How do you hold on to a surface that is both greasy and charged? Our site, on a META domain-containing protein from Tateyamaria, set hydrophobic helical side chains close to acidic ones. Covering the first kind releases water, while burying the second is costly without a hydrogen-bond partner.

Here is the target: MIRSAAALLIGCGTLCQADGAATSWQLIELSGTAFSASATLTIGEDGQITGRAPCNRYAARLLNGGTAFEVGPIMATKMACPDLVAETVFFDILAEVANSETRDGFLILHAATGAEMVFKPAE

And here is the starting antibody Fv: VH: QVQLQESGPGLVQPSQSLSITCTVSGFSLTLYWVHWVRQSPGKGLEWLGVIASAGRLLYNAAFISRLSISKDNSKSQVFFKMNSLQTNDTAIYFCVRSDVLNFATDYWGQGTLVTVSA VL: DVLMTQTPLSLPVSLGDQASISCRSSQTDYYESFLNSVEWYLQKPGQSPKLLIYKASNRFSGVPDRFSGSGSGTDFTLKISRVEAADLGVYYCFQPYRVPFTFGGGTKLEIK

Here is the predicted structure of the unmutated complex.
């Protein structure tokens, strides 16, 4: 597993998307536990958050995009699939996110509850 | 300190609806999931459904056509309603808290017996 | 649906014995990281179930260390190293990773 591209972004402040490489993110961990189901997050210029959760596509508005990271109501399609439990956990934590940071090319979202979401750049 | 307490009707006639209120204390419904589980001599423990912290619902498909779960976070109450009861719905009904990160269903209410008979 | 099969259905013991209870799930799911979410409960007569073990191997707060859980994939085990009178009752396993969530049929731990 090659990490060379992530190492190049050490010290990237609030926005590692300046070079255009990380417009979309893939979830890899929830609070230290690997997240093997598929979940993505894309942050648009207009404050729209979109992505694919394990079973459904979703959208929300980013209500505060400064140092705080506050997600508005999450709207999603209603497909059933085997991954509904993982999807429900993903949405519950995402709804409680309060801050973000970028570290070593990863996006890290911190929930008010202390839960943590770690994203890598989507390929 | 964490407590869940079910309040239900006791006796219900066939084809009627069942309503149970789970009143919780010692934790916030915005941070925990609340499940509904029943226990009967013939079927043992059956999971019925859950309301997640942000209000999303997961139901057991066997009950989804006649079951609804809702909550009022400010009142610390979770509501259970099941329609079209039959005698085989006689059971002890529990509300149960779980932690979303660890999936630990850690605290159960004392349960409320619901008897369905003519 | 995931079927949780417990064995044995009844487990007669003498106080101080080691006890071992098995729970087998009928399938694993995509969530390898969540497969260790099996929970174990003890229900004494007239009481609600009490959580003993979560995530297959983690003891819940206040549970004595003579209780241990293990397993992964489809096979899970609860062990009691030295059975005490307070341990008698019915044990249930539970899977919370695939809807509908399901319980095992129970294992009654009782005195010979």

The structures were models, and computation rather than measurement decided whether a change strengthened binding, weakened it or left it alone. Antibody residues carry the label VH or VL and are numbered sequentially along each chain; unlabelled residues belong to the target. Each variant was built on, and compared with, the best design so far, which I'll call the template.

## Variant 1

We began with VH Ser53 to Ile and VL Glu32 to Leu. The serine, in CDR-H2, hydrogen-bonded to Asp92 through its backbone, while the glutamate, in CDR-L1, only grazed Ser36.

The pair appeared to improve predicted binding and became the template. VH Ile53 kept the backbone bond and also packed against Asp92, so its larger side chain may have filled spare room. VL Leu32 remained marginal, though neighbouring VL Tyr31 gained a backbone hydrogen bond to Ser36.

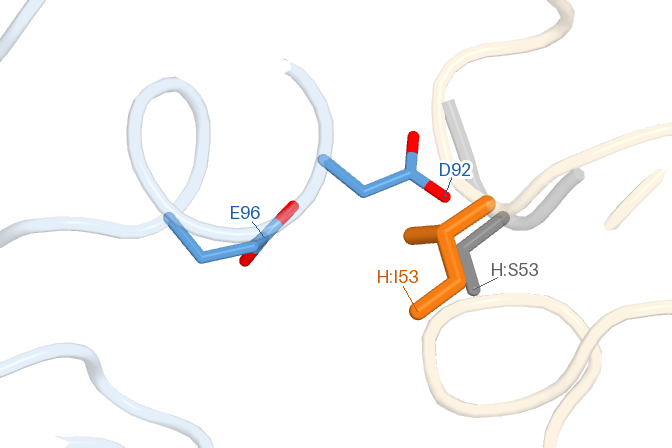
VH Ser53 to Ile near Asp92 and Glu96, with the old side chain gray, the new one orange and target residues blue. Dashes in these pictures mark polar contacts in a single prediction; the text follows the consensus of the predictions, so the two can differ.

## Variant 2

Next came VH Leu31 to Arg, VL Val38 to Leu and VL Arg98 to Tyr. VH Leu31 rested on Thr113 and VL Arg98 on Pro82; VL Val38 had no lasting contact.

Predicted affinity moved up, and all three were carried forward. Each position kept its partner, or lack of one, but VL Tyr97 gained a hydrogen bond to Asp83 and packing on Val85. VH Arg56 traded its bonds with Glu87 and Thr88 for one to the Ile74 backbone. Aromatic rings stack well on proline, which may have favored VL Tyr98, although no substitution was tested alone.

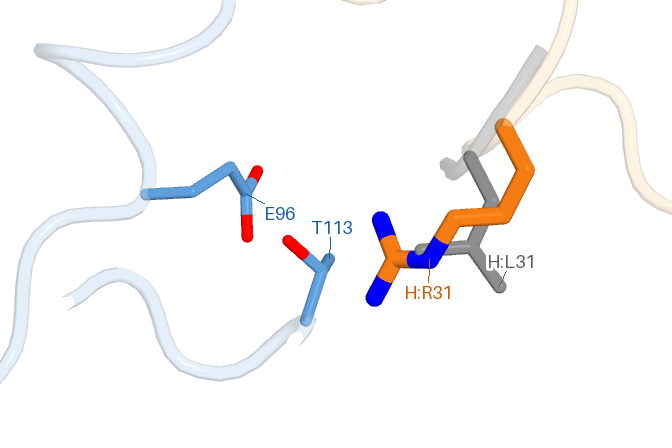
VH Leu31 to Arg, with Glu96 and Thr113.

## Variant 3

Within CDR-H2, we had VH Ala52 to Thr, VH Arg56 to Pro and VH Leu58 to Gln. The alanine brushed Thr88 and Asp92, the arginine bonded to Ile74 and lay on Phe91, and the leucine met Leu84.

In the model, this set appeared detrimental to binding. VH Thr52 packed on Thr88 and VH Gln58 still met Leu84, but VH Pro56 held nothing steadily. VH Ile53 and VH Ala54 both lost their backbone bonds to Asp92, suggesting that the loop had been displaced.

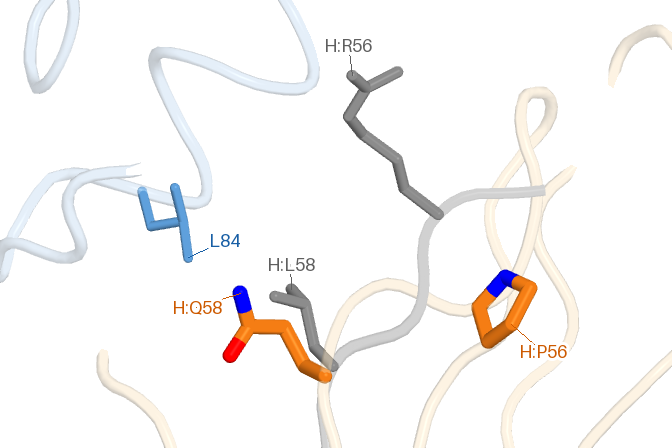
VH Arg56 to Pro and VH Leu58 to Gln near Leu84, with the old binder laid onto the new pose.

## Variant 4

Now consider VH Trp33 to Phe with VL Tyr31 to Arg. The tryptophan, in CDR-H1, covered Val85, Thr88 and Val89 and hydrogen-bonded to Asp92. The tyrosine barely reached Asp83.

These substitutions were predicted to make the antibody bind far worse. No reliable pose emerged, so new contacts could not be read. Phenylalanine is smaller and lacks the indole NH, which made it the likelier culprit.

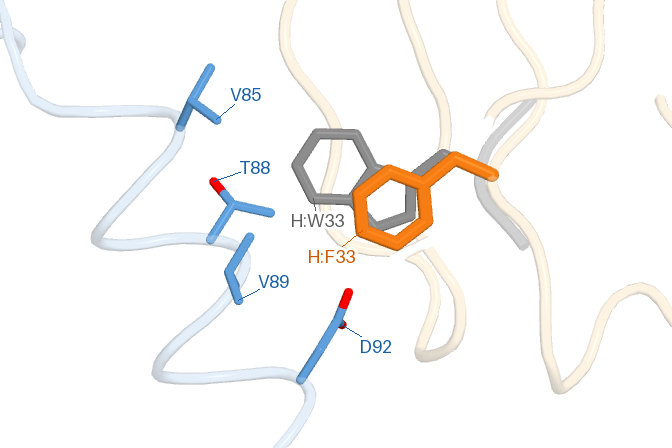
VH Trp33 to Phe laid onto the template's pose, with Val85, Thr88, Val89 and Asp92.

## Variant 5

VH Trp33 to Tyr came with VL Tyr97 to Asn and VL Tyr98 to Phe, both in CDR-L3. The tryptophan sat as before; VL Tyr97 engaged Asp83 and Val85, and VL Tyr98 lay on Pro82.

Modelled engagement waned sharply. VH Tyr33 bonded to Asp92 but no longer covered the valines or Thr88, and both VL replacements made only glancing contact. VH Ile53 lost its bond to Asp92, and VH Arg56 swung from Ile74 to Glu87. Supplying a hydrogen-bond donor apparently could not offset so much lost packing.

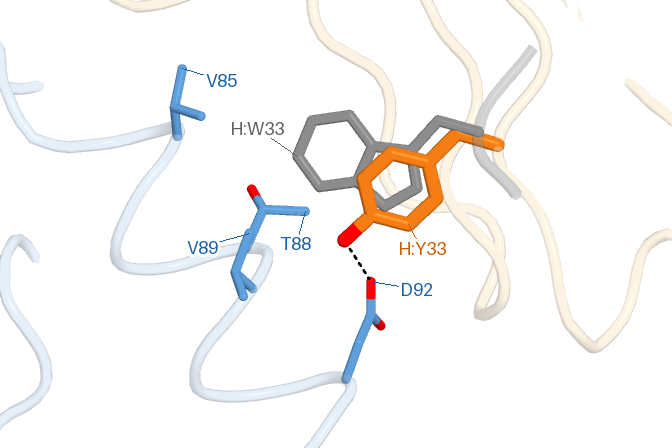
VH Trp33 to Tyr, with Val85, Thr88, Val89 and Asp92.

## Variant 6

Then came VH Ala52 to Met and VL Phe101 to Trp. The alanine sat just within reach of Thr88 and Asp92, and the phenylalanine packed on Val85.

With these in place, expected affinity decreased steeply, and the complex could not be modelled confidently. Both substitutions added bulk facing the helix, so crowding was plausible at either position.

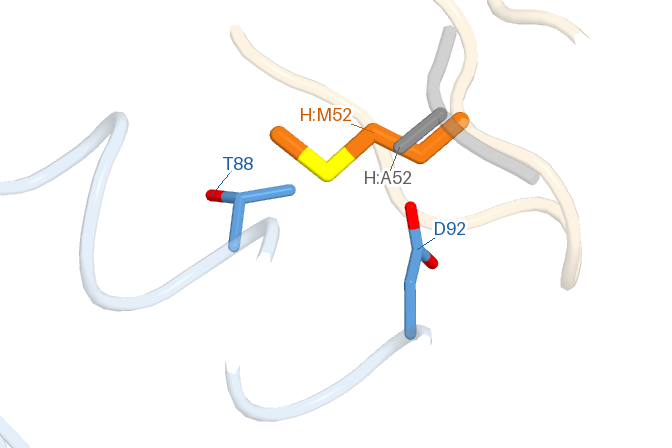
VH Ala52 to Met laid onto the template's pose, with Thr88 and Asp92.

## Variant 7

This one combined VH Ile53 to Gly, VH Leu57 to Thr and VL Tyr98 to Glu. The isoleucine engaged Asp92, the leucine had no stable partner, and the tyrosine covered Pro82.

The combination appeared to impair predicted binding. VH Gly53 retained only the backbone bond, VH Thr57 stayed out of contact, and VL Glu98 left Pro82. VL Tyr97 lost its bond to Asp83 and its packing on Val85, while VH Arg56 again switched to Glu87. A new carboxylate near Asp83 may have been repelled.

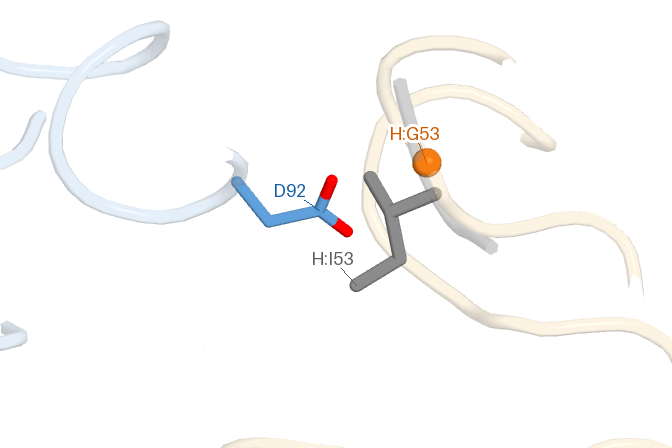
VH Ile53 to Gly, with Asp92.

## Variant 8

Here VH Ile53 to Ser was paired with VL Tyr97 to Leu. The isoleucine bonded to and packed on Asp92; the tyrosine did both with Asp83 and also met Val85.

Computed affinity was severely compromised. VH Ser53 kept the backbone bond without the packing, and VL Leu97, which has no hydroxyl to offer, merely skimmed Pro82 and Val85. Loosening the hold on both aspartates at once probably explained the size of the drop.

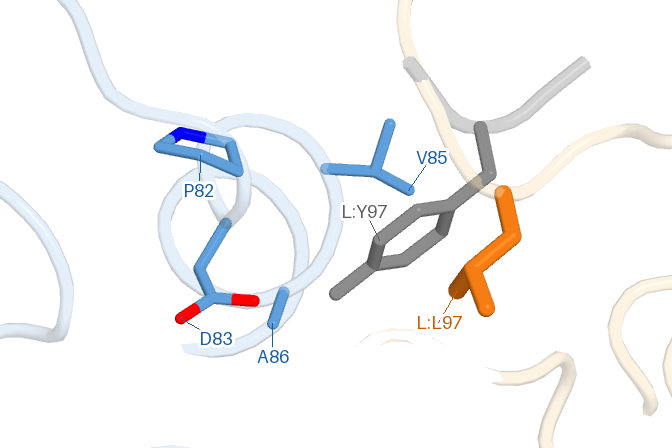
VL Tyr97 to Leu, with Pro82, Asp83, Val85 and Ala86.

## Variant 9

VL Pro96 to Trp was made on its own. This CDR-L3 proline hardly touched Val85.

The substitution appeared beneficial to modelled binding and joined the template. Yet the tryptophan hardly touched Val85 either, so the contacts did not explain the gain. Perhaps it supported the loop from within the antibody.

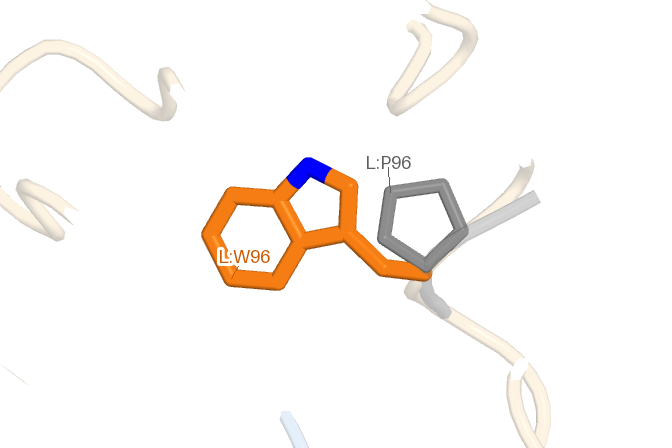
VL Pro96 to Trp, with no target residue close enough to be drawn.

## Variant 10

VL Ser37 to Leu altered a CDR-L1 residue with no consistent target contact.

The antibody was predicted to bind about the same, so the template stood. The leucine grazed Val85, and VH Phe103 gained packing on Val89, additions that were presumably too minor to matter.

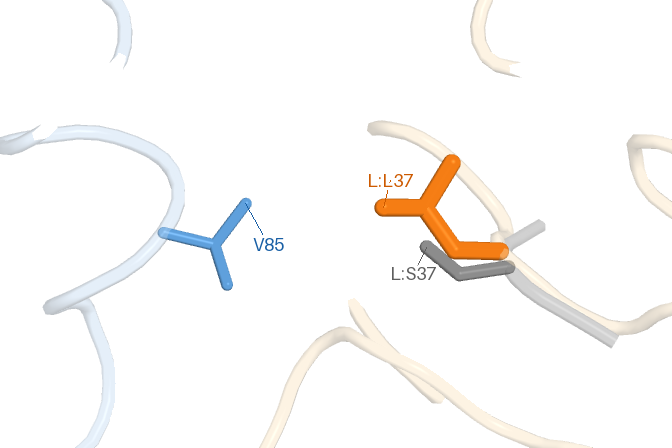
VL Ser37 to Leu, with Val85.

## Variant 11

VH Leu58 to Ile and VL Val99 to Trp changed two residues that both packed on Leu84.

Predicted engagement fell heavily. VH Ile58 stayed on Leu84, but VL Trp99 left it and only brushed Pro82. VH Ala54 lost its packing on Asp92, and VH Arg56 moved to Glu87. The indole may have been too large for the valine's place, though the isoleucine's altered branching could also have contributed.

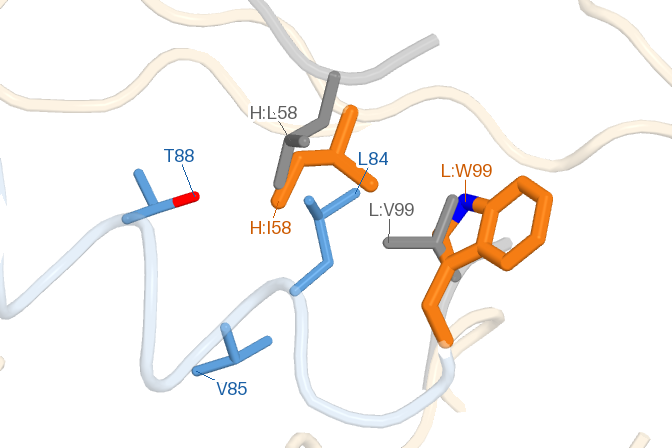
VH Leu58 to Ile and VL Val99 to Trp, with Leu84, Val85 and Thr88.

## Variant 12

In CDR-L1 we had VL Tyr31 to Trp, VL Leu32 to Glu and VL Phe34 to Tyr. The tyrosine now grazed Ser36, the leucine had no regular partner, and the phenylalanine rested on Thr33.

Expected affinity stayed roughly put, and the template was retained. VL Trp31 packed on Asp83, VL Tyr34 reached Phe35 as well as Thr33, and VL Glu32 remained free. This edge of the interface seemed tolerant, and extra contacts there brought no evident reward.

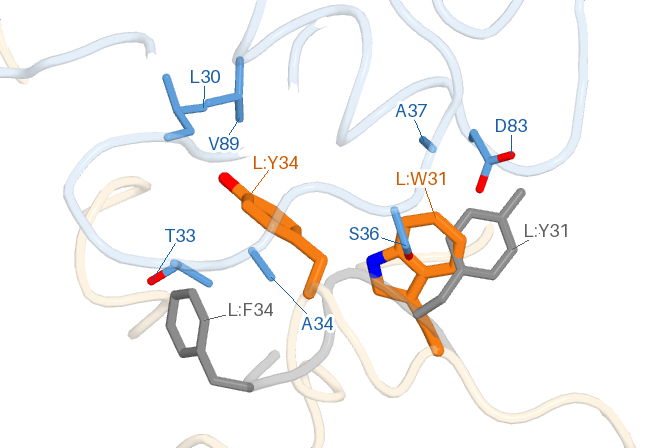
VL Phe34 to Tyr and VL Tyr31 to Trp, with the old binder laid onto the new pose, among target residues including Thr33, Ser36 and Asp83.

## Variant 13

Next were VH Leu58 to Val, VH Phe103 to Leu and VL Tyr31 to Ala. The leucine packed on Leu84, while the two aromatics lightly touched Val89 and Ser36, respectively.

Together they appeared to impair predicted binding greatly. VH Val58 still met Leu84, VH Leu103 packed on Thr33, and VL Ala31 lost touch. VH Ala54 stopped packing on Asp92, and VH Arg56 abandoned Ile74 and Phe91 for Glu87. The echo of variant 11 hinted that beta-branching at VH position 58 unsettled CDR-H2.

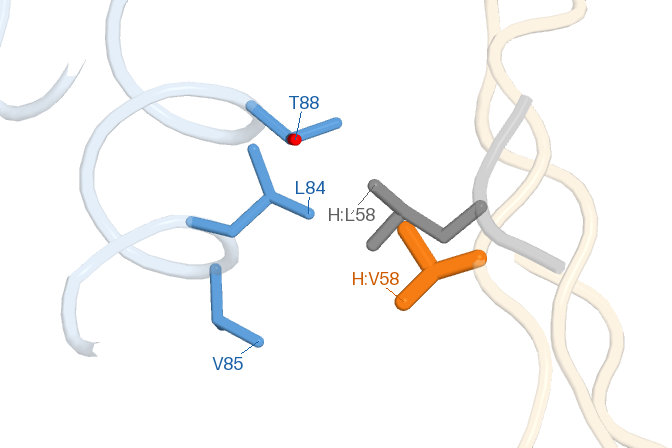
VH Leu58 to Val, with Leu84, Val85 and Thr88.

## Variant 14

VL Ser37 to Leu returned, alongside VL Tyr97 to Leu. The serine had no steady partner, and the tyrosine held Asp83 and Val85.

Computed affinity was compromised. Both leucines made only faint contact, the Asp83 bond disappeared, and VH Arg56 turned to Glu87. Since VL Ser37 to Leu had been neutral alone, losing the tyrosine was the probable cause.

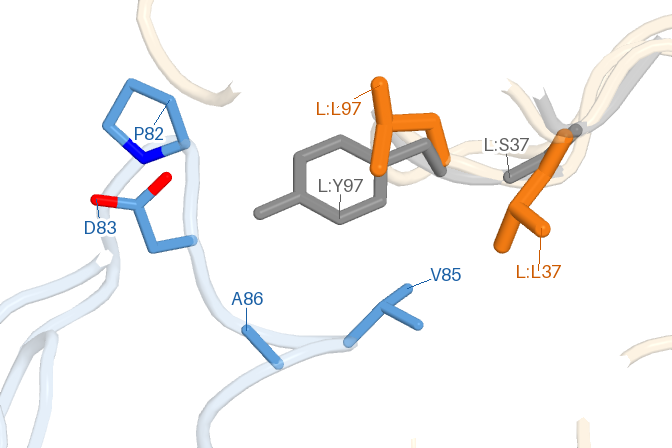
VL Tyr97 to Leu and VL Ser37 to Leu, with Pro82, Asp83, Val85 and Ala86.

## Variant 15

VH Arg31 to Leu and VH Ile53 to Ser restored two starting residues. The arginine packed on Thr113, and the isoleucine engaged Asp92.

The reversal appeared detrimental to predicted binding. VH Leu31 scarcely reached Thr113, and VH Ser53 again offered only its backbone bond. Lost packing was a likely reason, though the two effects could not be separated.

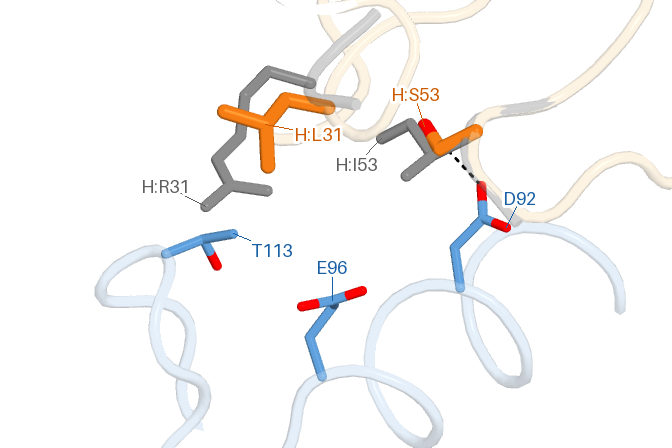
VH Ile53 to Ser and VH Arg31 to Leu, with Asp92, Glu96 and Thr113.

## What the target asked for

The best design was variant 9, carrying VH Arg31 and VH Ile53 with VL Leu32, VL Leu38, VL Trp96 and VL Tyr98. Its interface was modelled confidently, and it was predicted to bind far better than the start.

Its sequence was: VH: QVQLQESGPGLVQPSQSLSITCTVSGFSLTRYWVHWVRQSPGKGLEWLGVIAIAGRLLYNAAFISRLSISKDNSKSQVFFKMNSLQTNDTAIYFCVRSDVLNFATDYWGQGTLVTVSA VL: DVLMTQTPLSLPVSLGDQASISCRSSQTDYYLSFLNSLEWYLQKPGQSPKLLIYKASNRFSGVPDRFSGSGSGTDFTLKISRVEAADLGVYYCFQWYYVPFTFGGGTKLEIK

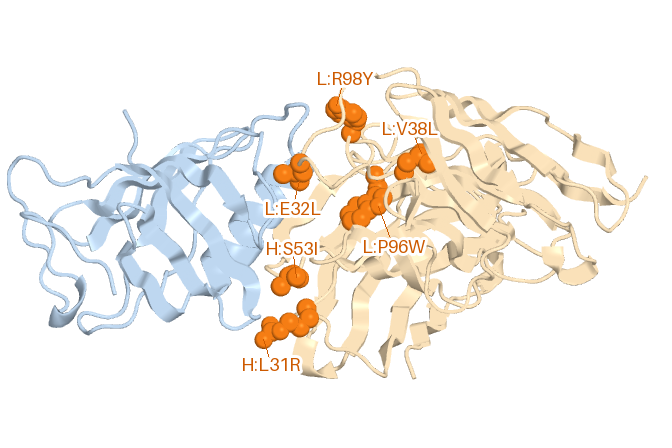
The final complex, with the target pale blue, the binder pale orange and side chains that differ from the start as orange spheres.

The predictions favored aromatics that could cover the helix while bonding to an aspartate: VH Trp33 over Val85, Thr88 and Val89 to Asp92, and VL Tyr97 over Val85 to Asp83. Asp92 also took backbone bonds from VH Ile53 and VH Ala54, and designs with isoleucine there fared better than those with serine or glycine.

Around that core, they favored VH Leu58 and VL Val99 on Leu84, VL Phe101 on Val85, VL Tyr98 on Pro82, and VH Arg31 on Thr113. VH Val100 and VH Leu101 covered Val89 and Ala115, but were never varied. The best designs had VH Arg56 reaching Ile74 and Phe91; its switch to a Glu87 salt bridge repeatedly accompanied weaker predicted binding. Tryptophan at VL position 96 helped without evident new contact.

As for what to avoid, with the caution that most of these substitutions came in groups, the predictions argued against shrinking VH Trp33 or VL Tyr97, enlarging VH Ala52, VL Val99 or VL Phe101, and placing proline at VH position 56, beta-branching at VH position 58 or an acid at VL position 98.